# Antibody Fv substitutions against a NIPSNAP family protein

The target was a bacterial NIPSNAP family containing protein.

Target sequence: MFLELRQYTTNPGQRDNWVQFMEETIIPFQVSKGMVIVGSFRGERERPDATQDENQYVWIRRFESESERERLYKAVYQSDEWVNNIAPRIPAMLDRDKIVVTRIEPTAASVIH

Starting Fv, numbered sequentially along each chain: VH: QVQLVQSGAEVKKPGSSVKVSCKASGGNSSIYLVSWVRQAPGQGLEWMGWINTDENWKNYAQKFQGRVIITADESSNTAYMELNSLKSEDTAVYYCAKHEVNNTGYRYSISSGGMGIWGQGTMVTVSS VL: DIVLTQTPLSLPVSLGDQASISCRSSQSLVKSKGDTKLHWYLQKPGQSPKLLIYKVSNRASGVPDRFSGSGSGTDFTLKISRVEAEDLGVYFCSQESLNEPGTFGAGTKLELK

All structures and outcomes described here were computed, and none was measured in an experiment.

## 1. VH Asn59Tyr/Tyr106Asp

With VH Asn59Tyr/Tyr106Asp introduced, predicted affinity fell, and the starting Fv remained the running best. In CDR-H3, Tyr106 had made a backbone-to-backbone hydrogen bond with target Arg103, whereas aspartate only grazed target Thr102 and Arg103. In CDR-H2, Tyr59 lost the asparagine's faint contact with target Arg96. Weaker pairing with the target strand was a plausible cause, although the substitutions were not tested separately.

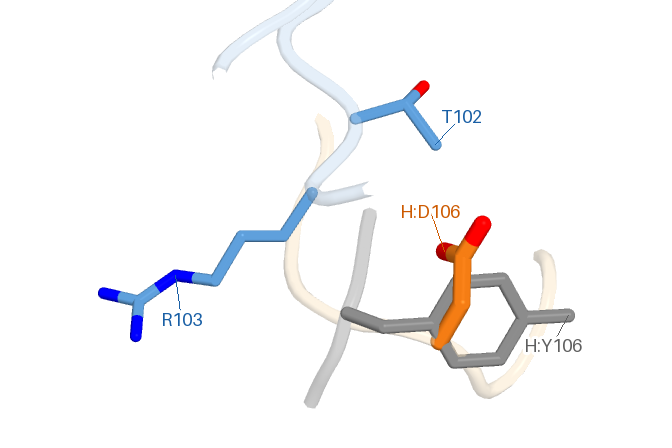
VH Tyr106Asp beside target Thr102 and Arg103, with the old side chain gray, the new one orange and target residues blue. The close-ups each come from a single predicted structure, whose polar contacts are dashed; the text follows the consensus of the predictions, so the two can differ.

## 2. VH Trp57Ile/VL Lys33Asn

Here VH Trp57Ile/VL Lys33Asn lowered predicted binding sharply, and both were dropped. Trp57 in CDR-H2 had rested against target Arg96 and Ile99, while Lys33 in CDR-L1 had only brushed target Gln52, Asp53 and Lys98. The variant could not be placed reliably on the target, so its contacts were unknown. Losing the broad indole ring, which suits both arginine and aliphatic neighbors, may have contributed.

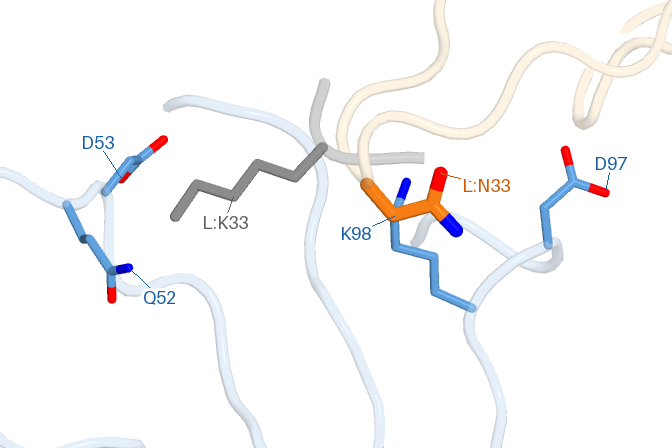
VL Lys33Asn laid onto the earlier design's pose, near target Gln52, Asp53, Asp97 and Lys98.

## 3. VH Glu55Phe/Ser109Tyr

Modelled binding with VH Glu55Phe/Ser109Tyr worsened, so neither was kept. Glu55 in CDR-H2 had formed a salt bridge with target Arg6 and leaned on target Tyr77. Phenylalanine lay against both and made a backbone hydrogen bond to target Trp82, but could not pair with the arginine's charge. The salt bridge from VH Asp54 to target Arg69 and the packing of VH Asn56 on target Tyr77 also disappeared. In CDR-H3, Tyr109 found no lasting contact where serine had made marginal ones. The lost charge pairs probably mattered.

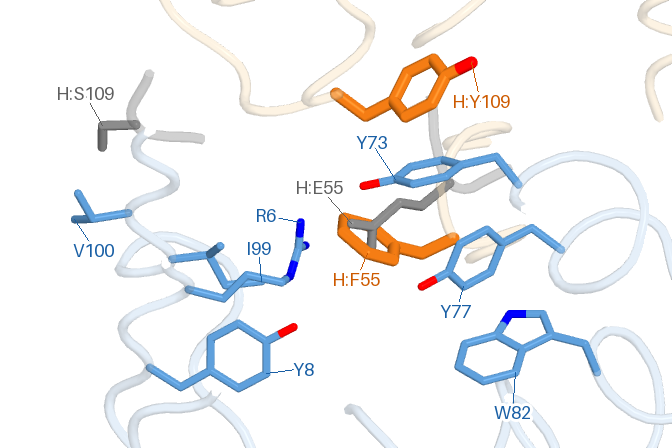
VH Glu55Phe/Ser109Tyr with target Arg6, Tyr77, Trp82, Ile99 and Val100.

## 4. VL Ser32Gln/Leu98Gln

Predicted binding after VL Ser32Gln/Leu98Gln was on par with that of the running best, which stayed in place. In CDR-L1, Gln32 traded serine's hydrogen bond to target Lys98 for packing there and a bond to target Asp95. In CDR-L3, Gln98 kept leucine's contacts with target Arg96 and Asp97 and added a hydrogen bond to the Arg96 backbone. Among other shifts, VL Asn99 lost its bonds to target Asp95 and Asp97, so gains and losses appeared to cancel.

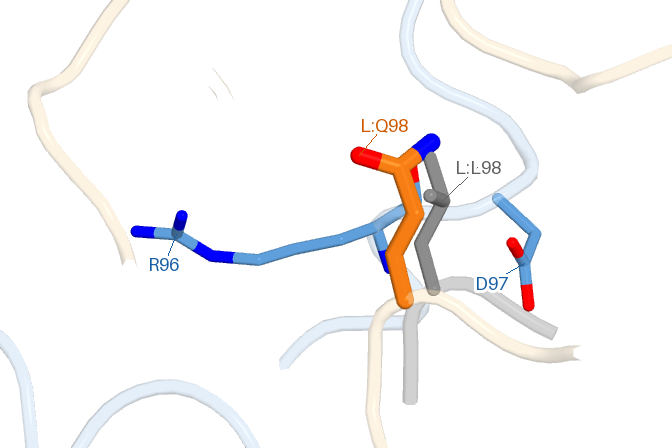
VL Leu98Gln next to target Arg96 and Asp97.

## 5. VH Trp57Gly/VL Ser97Gly

Once VH Trp57Gly/VL Ser97Gly was in the sequence, computed affinity was lower, and the pair was discarded. Neither glycine held a contact, which removed the tryptophan's packing against target Arg96 and Ile99 and the CDR-L3 serine's hydrogen bond to target Asp97. The Fv shifted, and VH Asp54 switched its salt bridge from target Arg69 to Arg6. The missing side chains may have helped to set the original orientation.

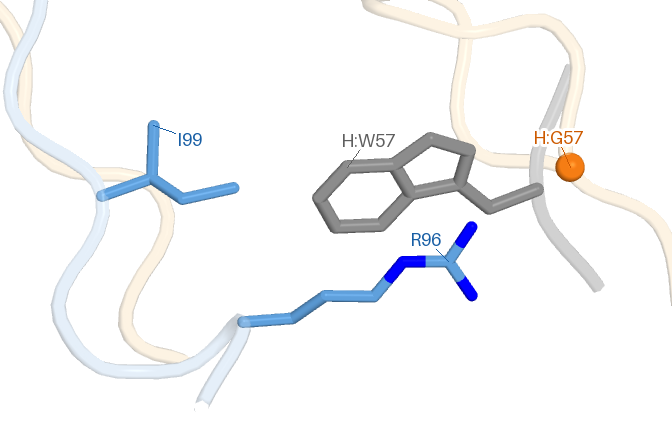
VH Trp57Gly beside target Arg96 and Ile99.

## 6. VH Ser111Thr/VL Asn99Phe

The binder with VH Ser111Thr/VL Asn99Phe was expected to bind far less avidly than the running best and was set aside. Asn99 in CDR-L3 had hydrogen-bonded to target Asp95, Asp97 and the Arg96 backbone, while Ser111 in CDR-H3 had just reached Asp97. No dependable model of the new complex emerged. A phenyl ring cannot make those bonds and plausibly suited this charged loop poorly, though the threonine could also have contributed.

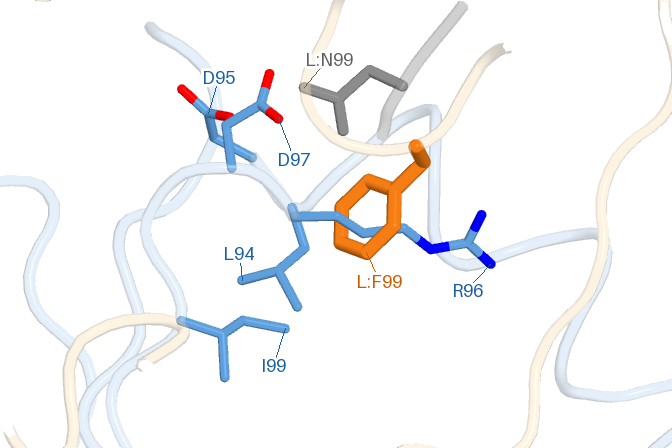
VL Asn99Phe laid onto the earlier design's pose, with target Leu94, Asp95, Arg96, Asp97 and Ile99.

## 7. VH Arg107Thr/VL Gly34Tyr

With VH Arg107Thr/VL Gly34Tyr introduced, predicted affinity held steady, and the starting Fv was retained. In CDR-H3, arginine's packing against target Val100 gave way to a threonine that touched and hydrogen-bonded to target Thr102, apparently a fair exchange. Tyr34 in CDR-L1 lost glycine's slight contact with target Lys98, and VL Lys37 gained a salt bridge with target Asp97.

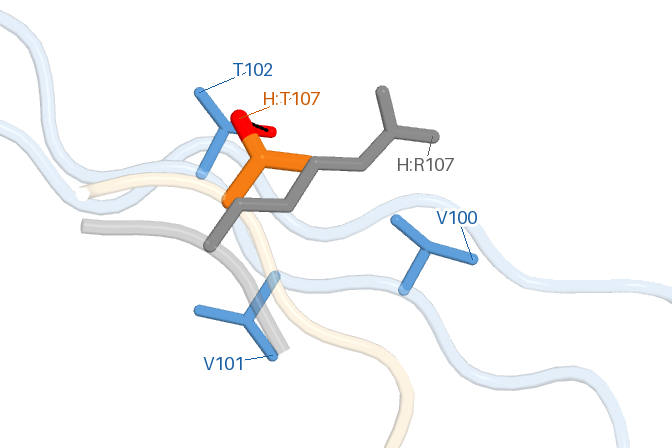
VH Arg107Thr alongside target Val100, Val101 and Thr102.

## 8. VH Ile110Tyr

Here VH Ile110Tyr raised predicted binding, and this design became the running best. The CDR-H3 tyrosine packed against target Ile99 as isoleucine had, and its backbone now hydrogen-bonded to that residue's backbone. VL Lys37 went from packing against target Asp97 to a salt bridge with it, while VL Ser97 and Asn99 lost hydrogen bonds to target Asp97 and Asp95, respectively. The gain belonged to this lone substitution, perhaps because the ring seated the loop better along the target strand.

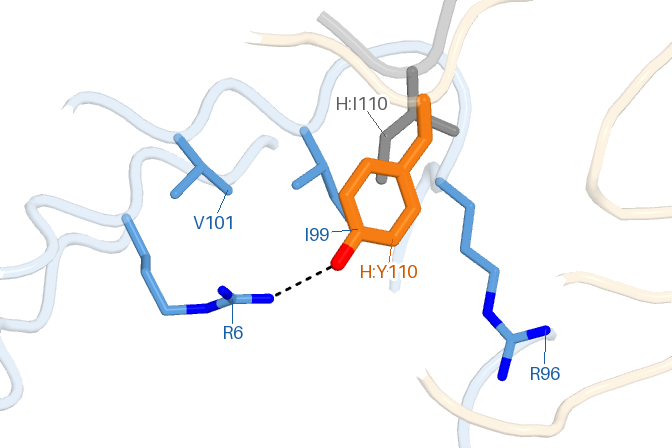
VH Ile110Tyr among target Arg6, Arg96, Ile99 and Val101.

## 9. VH Tyr108Val/VL Lys33Asn

Modelled binding with VH Tyr108Val/VL Lys33Asn held, and neither was carried forward. Val108 in CDR-H3 lost the tyrosine's packing against target Val101 but preserved the main-chain hydrogen bond, suggesting that the ring was dispensable. VH Asn-free contacts also shifted nearby: VH Ser111, VL Lys37 and VL Ser97 added contacts with target Asp97. VL Asn33 stayed peripheral, like the lysine, and its tolerance here pointed toward VH Trp57Ile as the main liability in design 2.

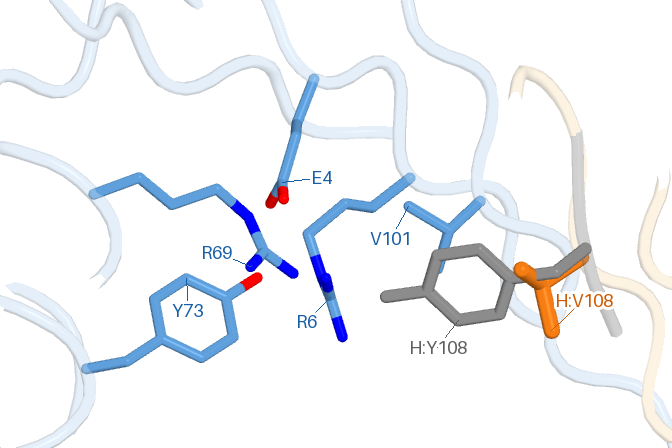
VH Tyr108Val with target Glu4, Arg6, Arg69, Tyr73 and Val101.

## 10. VL Gly34Ala/Leu98Ile

Predicted binding after VL Gly34Ala/Leu98Ile was better than that of the running best, and both were adopted. VL position 34 had no stable target contact before or after. VL Leu98 had lain against target Arg96 and Asp97, with a backbone hydrogen bond to the latter, and isoleucine kept none of this. The contacts did not explain the improvement.

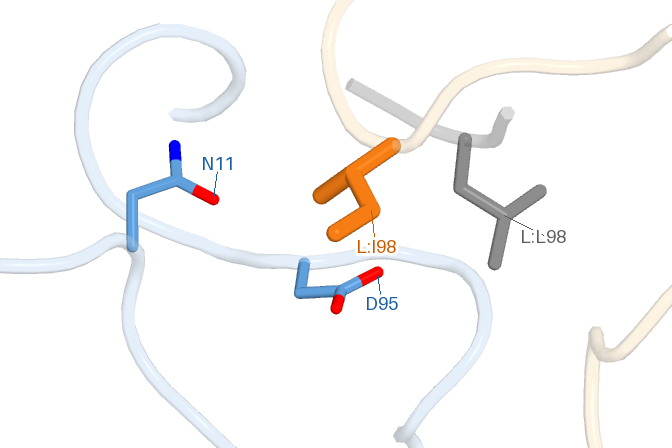
VL Leu98Ile near target Asn11 and Asp95, with the old binder laid onto the new pose.

## 11. VH Ser109Leu/VL Asn99Asp

Once VH Ser109Leu/VL Asn99Asp was in the sequence, computed affinity was much lower, and the pair was rejected. VH Leu109 packed against target Val100, which serine had only skimmed. VL Asp99 met target Pro91 and formed a salt bridge with target Arg96, whereas the asparagine had no persistent contact in the running best. However, the Fv moved, and VH Glu55 lost a backbone hydrogen bond to target Trp82. The attractive local contacts may have come at the expense of the overall fit.

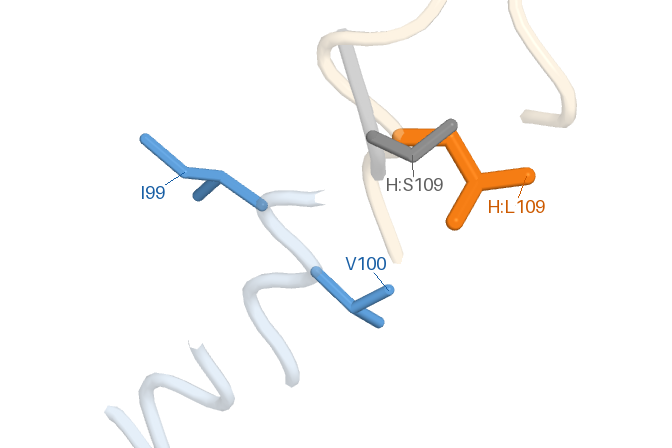
VH Ser109Leu beside target Ile99 and Val100.

## 12. VH Val34Leu/Ser111Asn

The binder with VH Val34Leu/Ser111Asn was expected to bind more avidly than the running best and replaced it. Position 34 in CDR-H1 did not engage the target with either side chain. VH Ser111 had by then been packing against target Asp97, which asparagine touched only lightly. These contacts did not account for the gain. An indirect effect on loop shape was possible, but neither substitution could be credited alone.

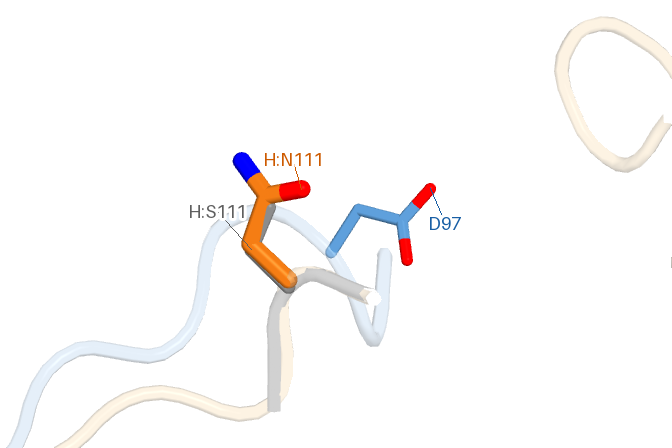
VH Ser111Asn next to target Asp97.

## 13. VH Arg107Thr/Tyr108Thr

With VH Arg107Thr/Tyr108Thr introduced, predicted affinity was essentially unchanged, and the running best stood. VH Thr107 again exchanged packing on target Val100 for a hydrogen bond to target Thr102. VH Thr108 gave up the ring's packing but kept the backbone bond to target Val101. Threonine favors extended strands, which may have preserved the pairing. Elsewhere, gains that included backbone bonds to target Ile99 and Asp97 accompanied the loss of a salt bridge between VL Lys31 and target Asp95.

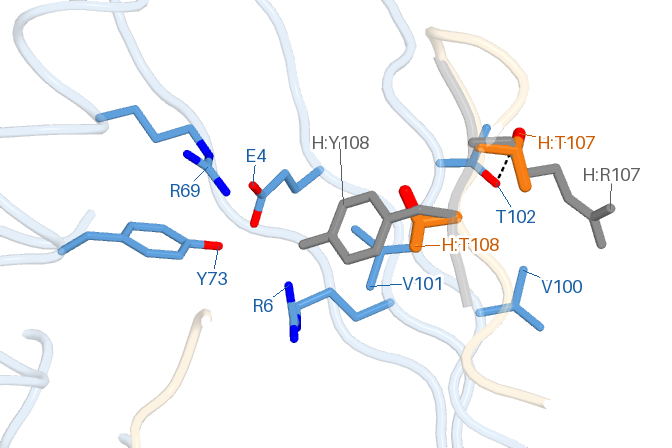
VH Arg107Thr/Tyr108Thr with target Arg6, Tyr73, Val100, Val101 and Thr102.

## 14. VH Leu33Phe/Arg107Gly

Here VH Leu33Phe/Arg107Gly greatly lowered predicted binding, and neither was kept. Phe33 in CDR-H1 lost leucine's packing against target Arg96. VH Gly107 lost arginine's contact with target Val100 and merely grazed target Val101 and Thr102. CDR-H2 also loosened, with Trp50 leaving target Arg96, Trp57 leaving target Ile90 and Glu55 losing its bond to target Trp82. New backbone bonds from VH Tyr110 and Asn111 did not compensate. The bulkier ring, a more flexible CDR-H3, or both could have been responsible.

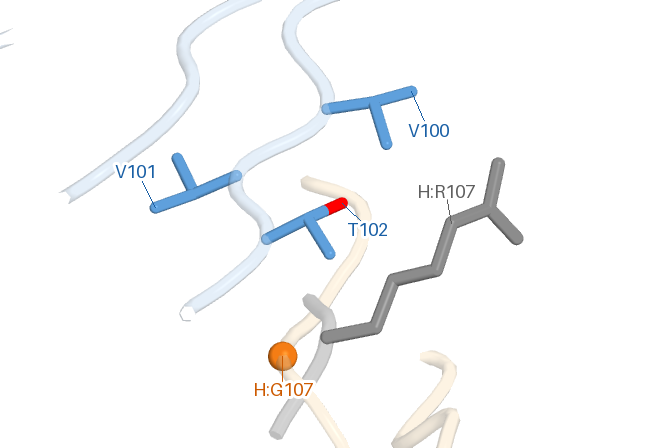
VH Arg107Gly alongside target Val100, Val101 and Thr102.

## 15. VL Ser32Asp/Glu100Ser

Modelled binding with VL Ser32Asp/Glu100Ser held level, and the pair was not adopted. VL Asp32 formed a salt bridge with target Lys98 where serine had no firm contact. In CDR-L3, Ser100 surrendered glutamate's packing and salt bridge with target Arg96, but also removed a negative charge close to target Asp97. The electrostatic changes probably balanced.

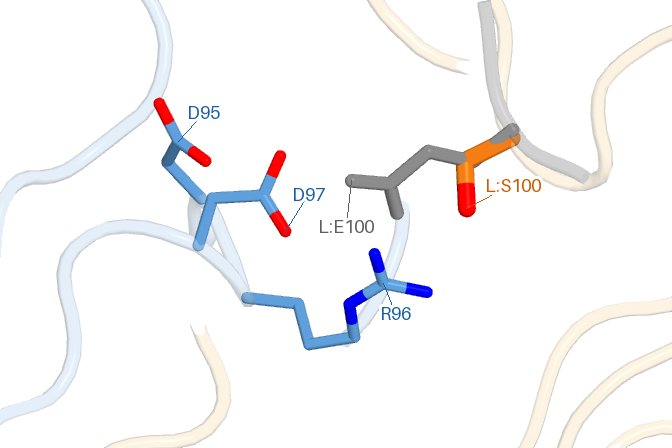
VL Glu100Ser near target Asp95, Arg96 and Asp97.

## 16. VH Tyr108Thr/VL Ile98Gly

Predicted binding after VH Tyr108Thr/VL Ile98Gly surpassed that of the running best, and both were carried forward. VH Thr108 retained the backbone bond to target Val101 without the tyrosine's packing. Neither residue at VL position 98 held on to the target, but neighboring Asn99 gained a hydrogen bond to the backbone of target Arg96. Glycine may have let CDR-L3 settle closer, although it was never tested alone.

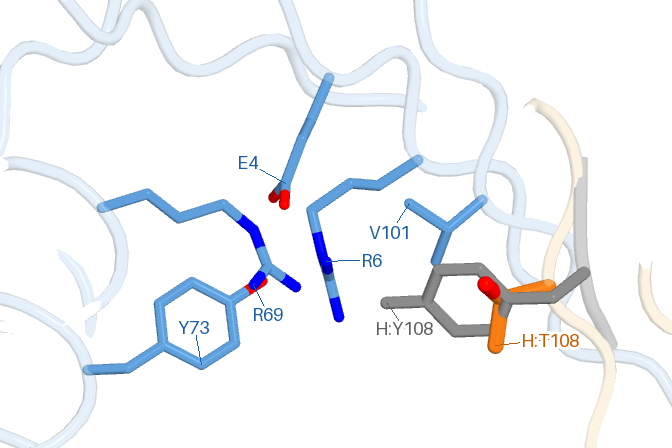
VH Tyr108Thr with target Glu4, Arg6, Arg69, Tyr73 and Val101.

## 17. VH Leu33Val

Once VH Leu33Val was in the sequence, computed affinity was about the same, so leucine stayed. Valine packed against target Arg96 as leucine had, suggesting that a smaller aliphatic group sufficed. VH Glu55 gained a hydrogen bond to target Tyr77, VH Tyr110 paired with the backbone of target Ile99, and VH Asn111 swapped packing for a backbone bond to target Asp97, all without net benefit.

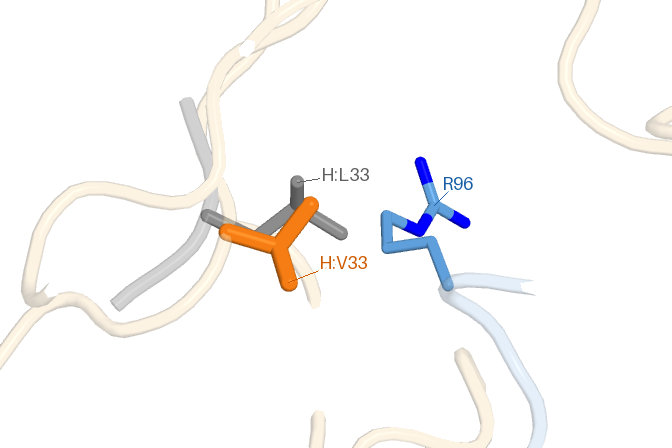
VH Leu33Val beside target Arg96.

## Final design and target preferences

Design 16 was the overall best, with predicted binding far better than that of the starting Fv. It carried VH Val34Leu/Tyr108Thr/Ile110Tyr/Ser111Asn and VL Gly34Ala/Leu98Gly.

Final Fv: VH: QVQLVQSGAEVKKPGSSVKVSCKASGGNSSIYLLSWVRQAPGQGLEWMGWINTDENWKNYAQKFQGRVIITADESSNTAYMELNSLKSEDTAVYYCAKHEVNNTGYRTSYNSGGMGIWGQGTMVTVSS VL: DIVLTQTPLSLPVSLGDQASISCRSSQSLVKSKADTKLHWYLQKPGQSPKLLIYKVSNRASGVPDRFSGSGSGTDFTLKISRVEAEDLGVYFCSQESGNEPGTFGAGTKLELK

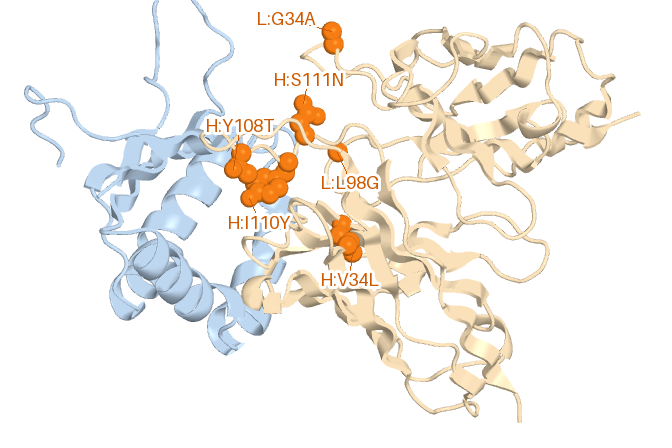
The whole final complex, with the target pale blue, the binder pale orange and side chains that differ from the start as orange spheres.

The predictions favored a CDR-H3 running along the target strand, with VH positions 106 and 108 bonded through their backbones to target Arg103 and Val101. Position 108 accepted tyrosine, valine or threonine, and 107 accepted arginine or threonine. Tyrosine was preferred to isoleucine at VH 110, against target Ile99.

They also favored aliphatic VH Leu33 and aromatic VH Trp50 and Trp57 around target Arg96, with Trp57 extending to target Ala87, Ile90, Pro91 and Ile99. Complementary charges paired VH Glu55 with target Arg6, VL Glu96 with target Arg96, and VL Lys31 and Lys37 with the target's Asp95/Asp97 patch. Neutral amides at VH 56 and VL 99 bonded to the target backbone.

The changes to avoid, each seen only alongside another substitution, were removing VH Trp57 or Glu55, replacing VL Asn99 with phenylalanine or aspartate, enlarging VH Ser109, and placing phenylalanine at VH 33, aspartate at VH 106 or glycine at VH 107. Added contacts alone were a poor guide to predicted binding.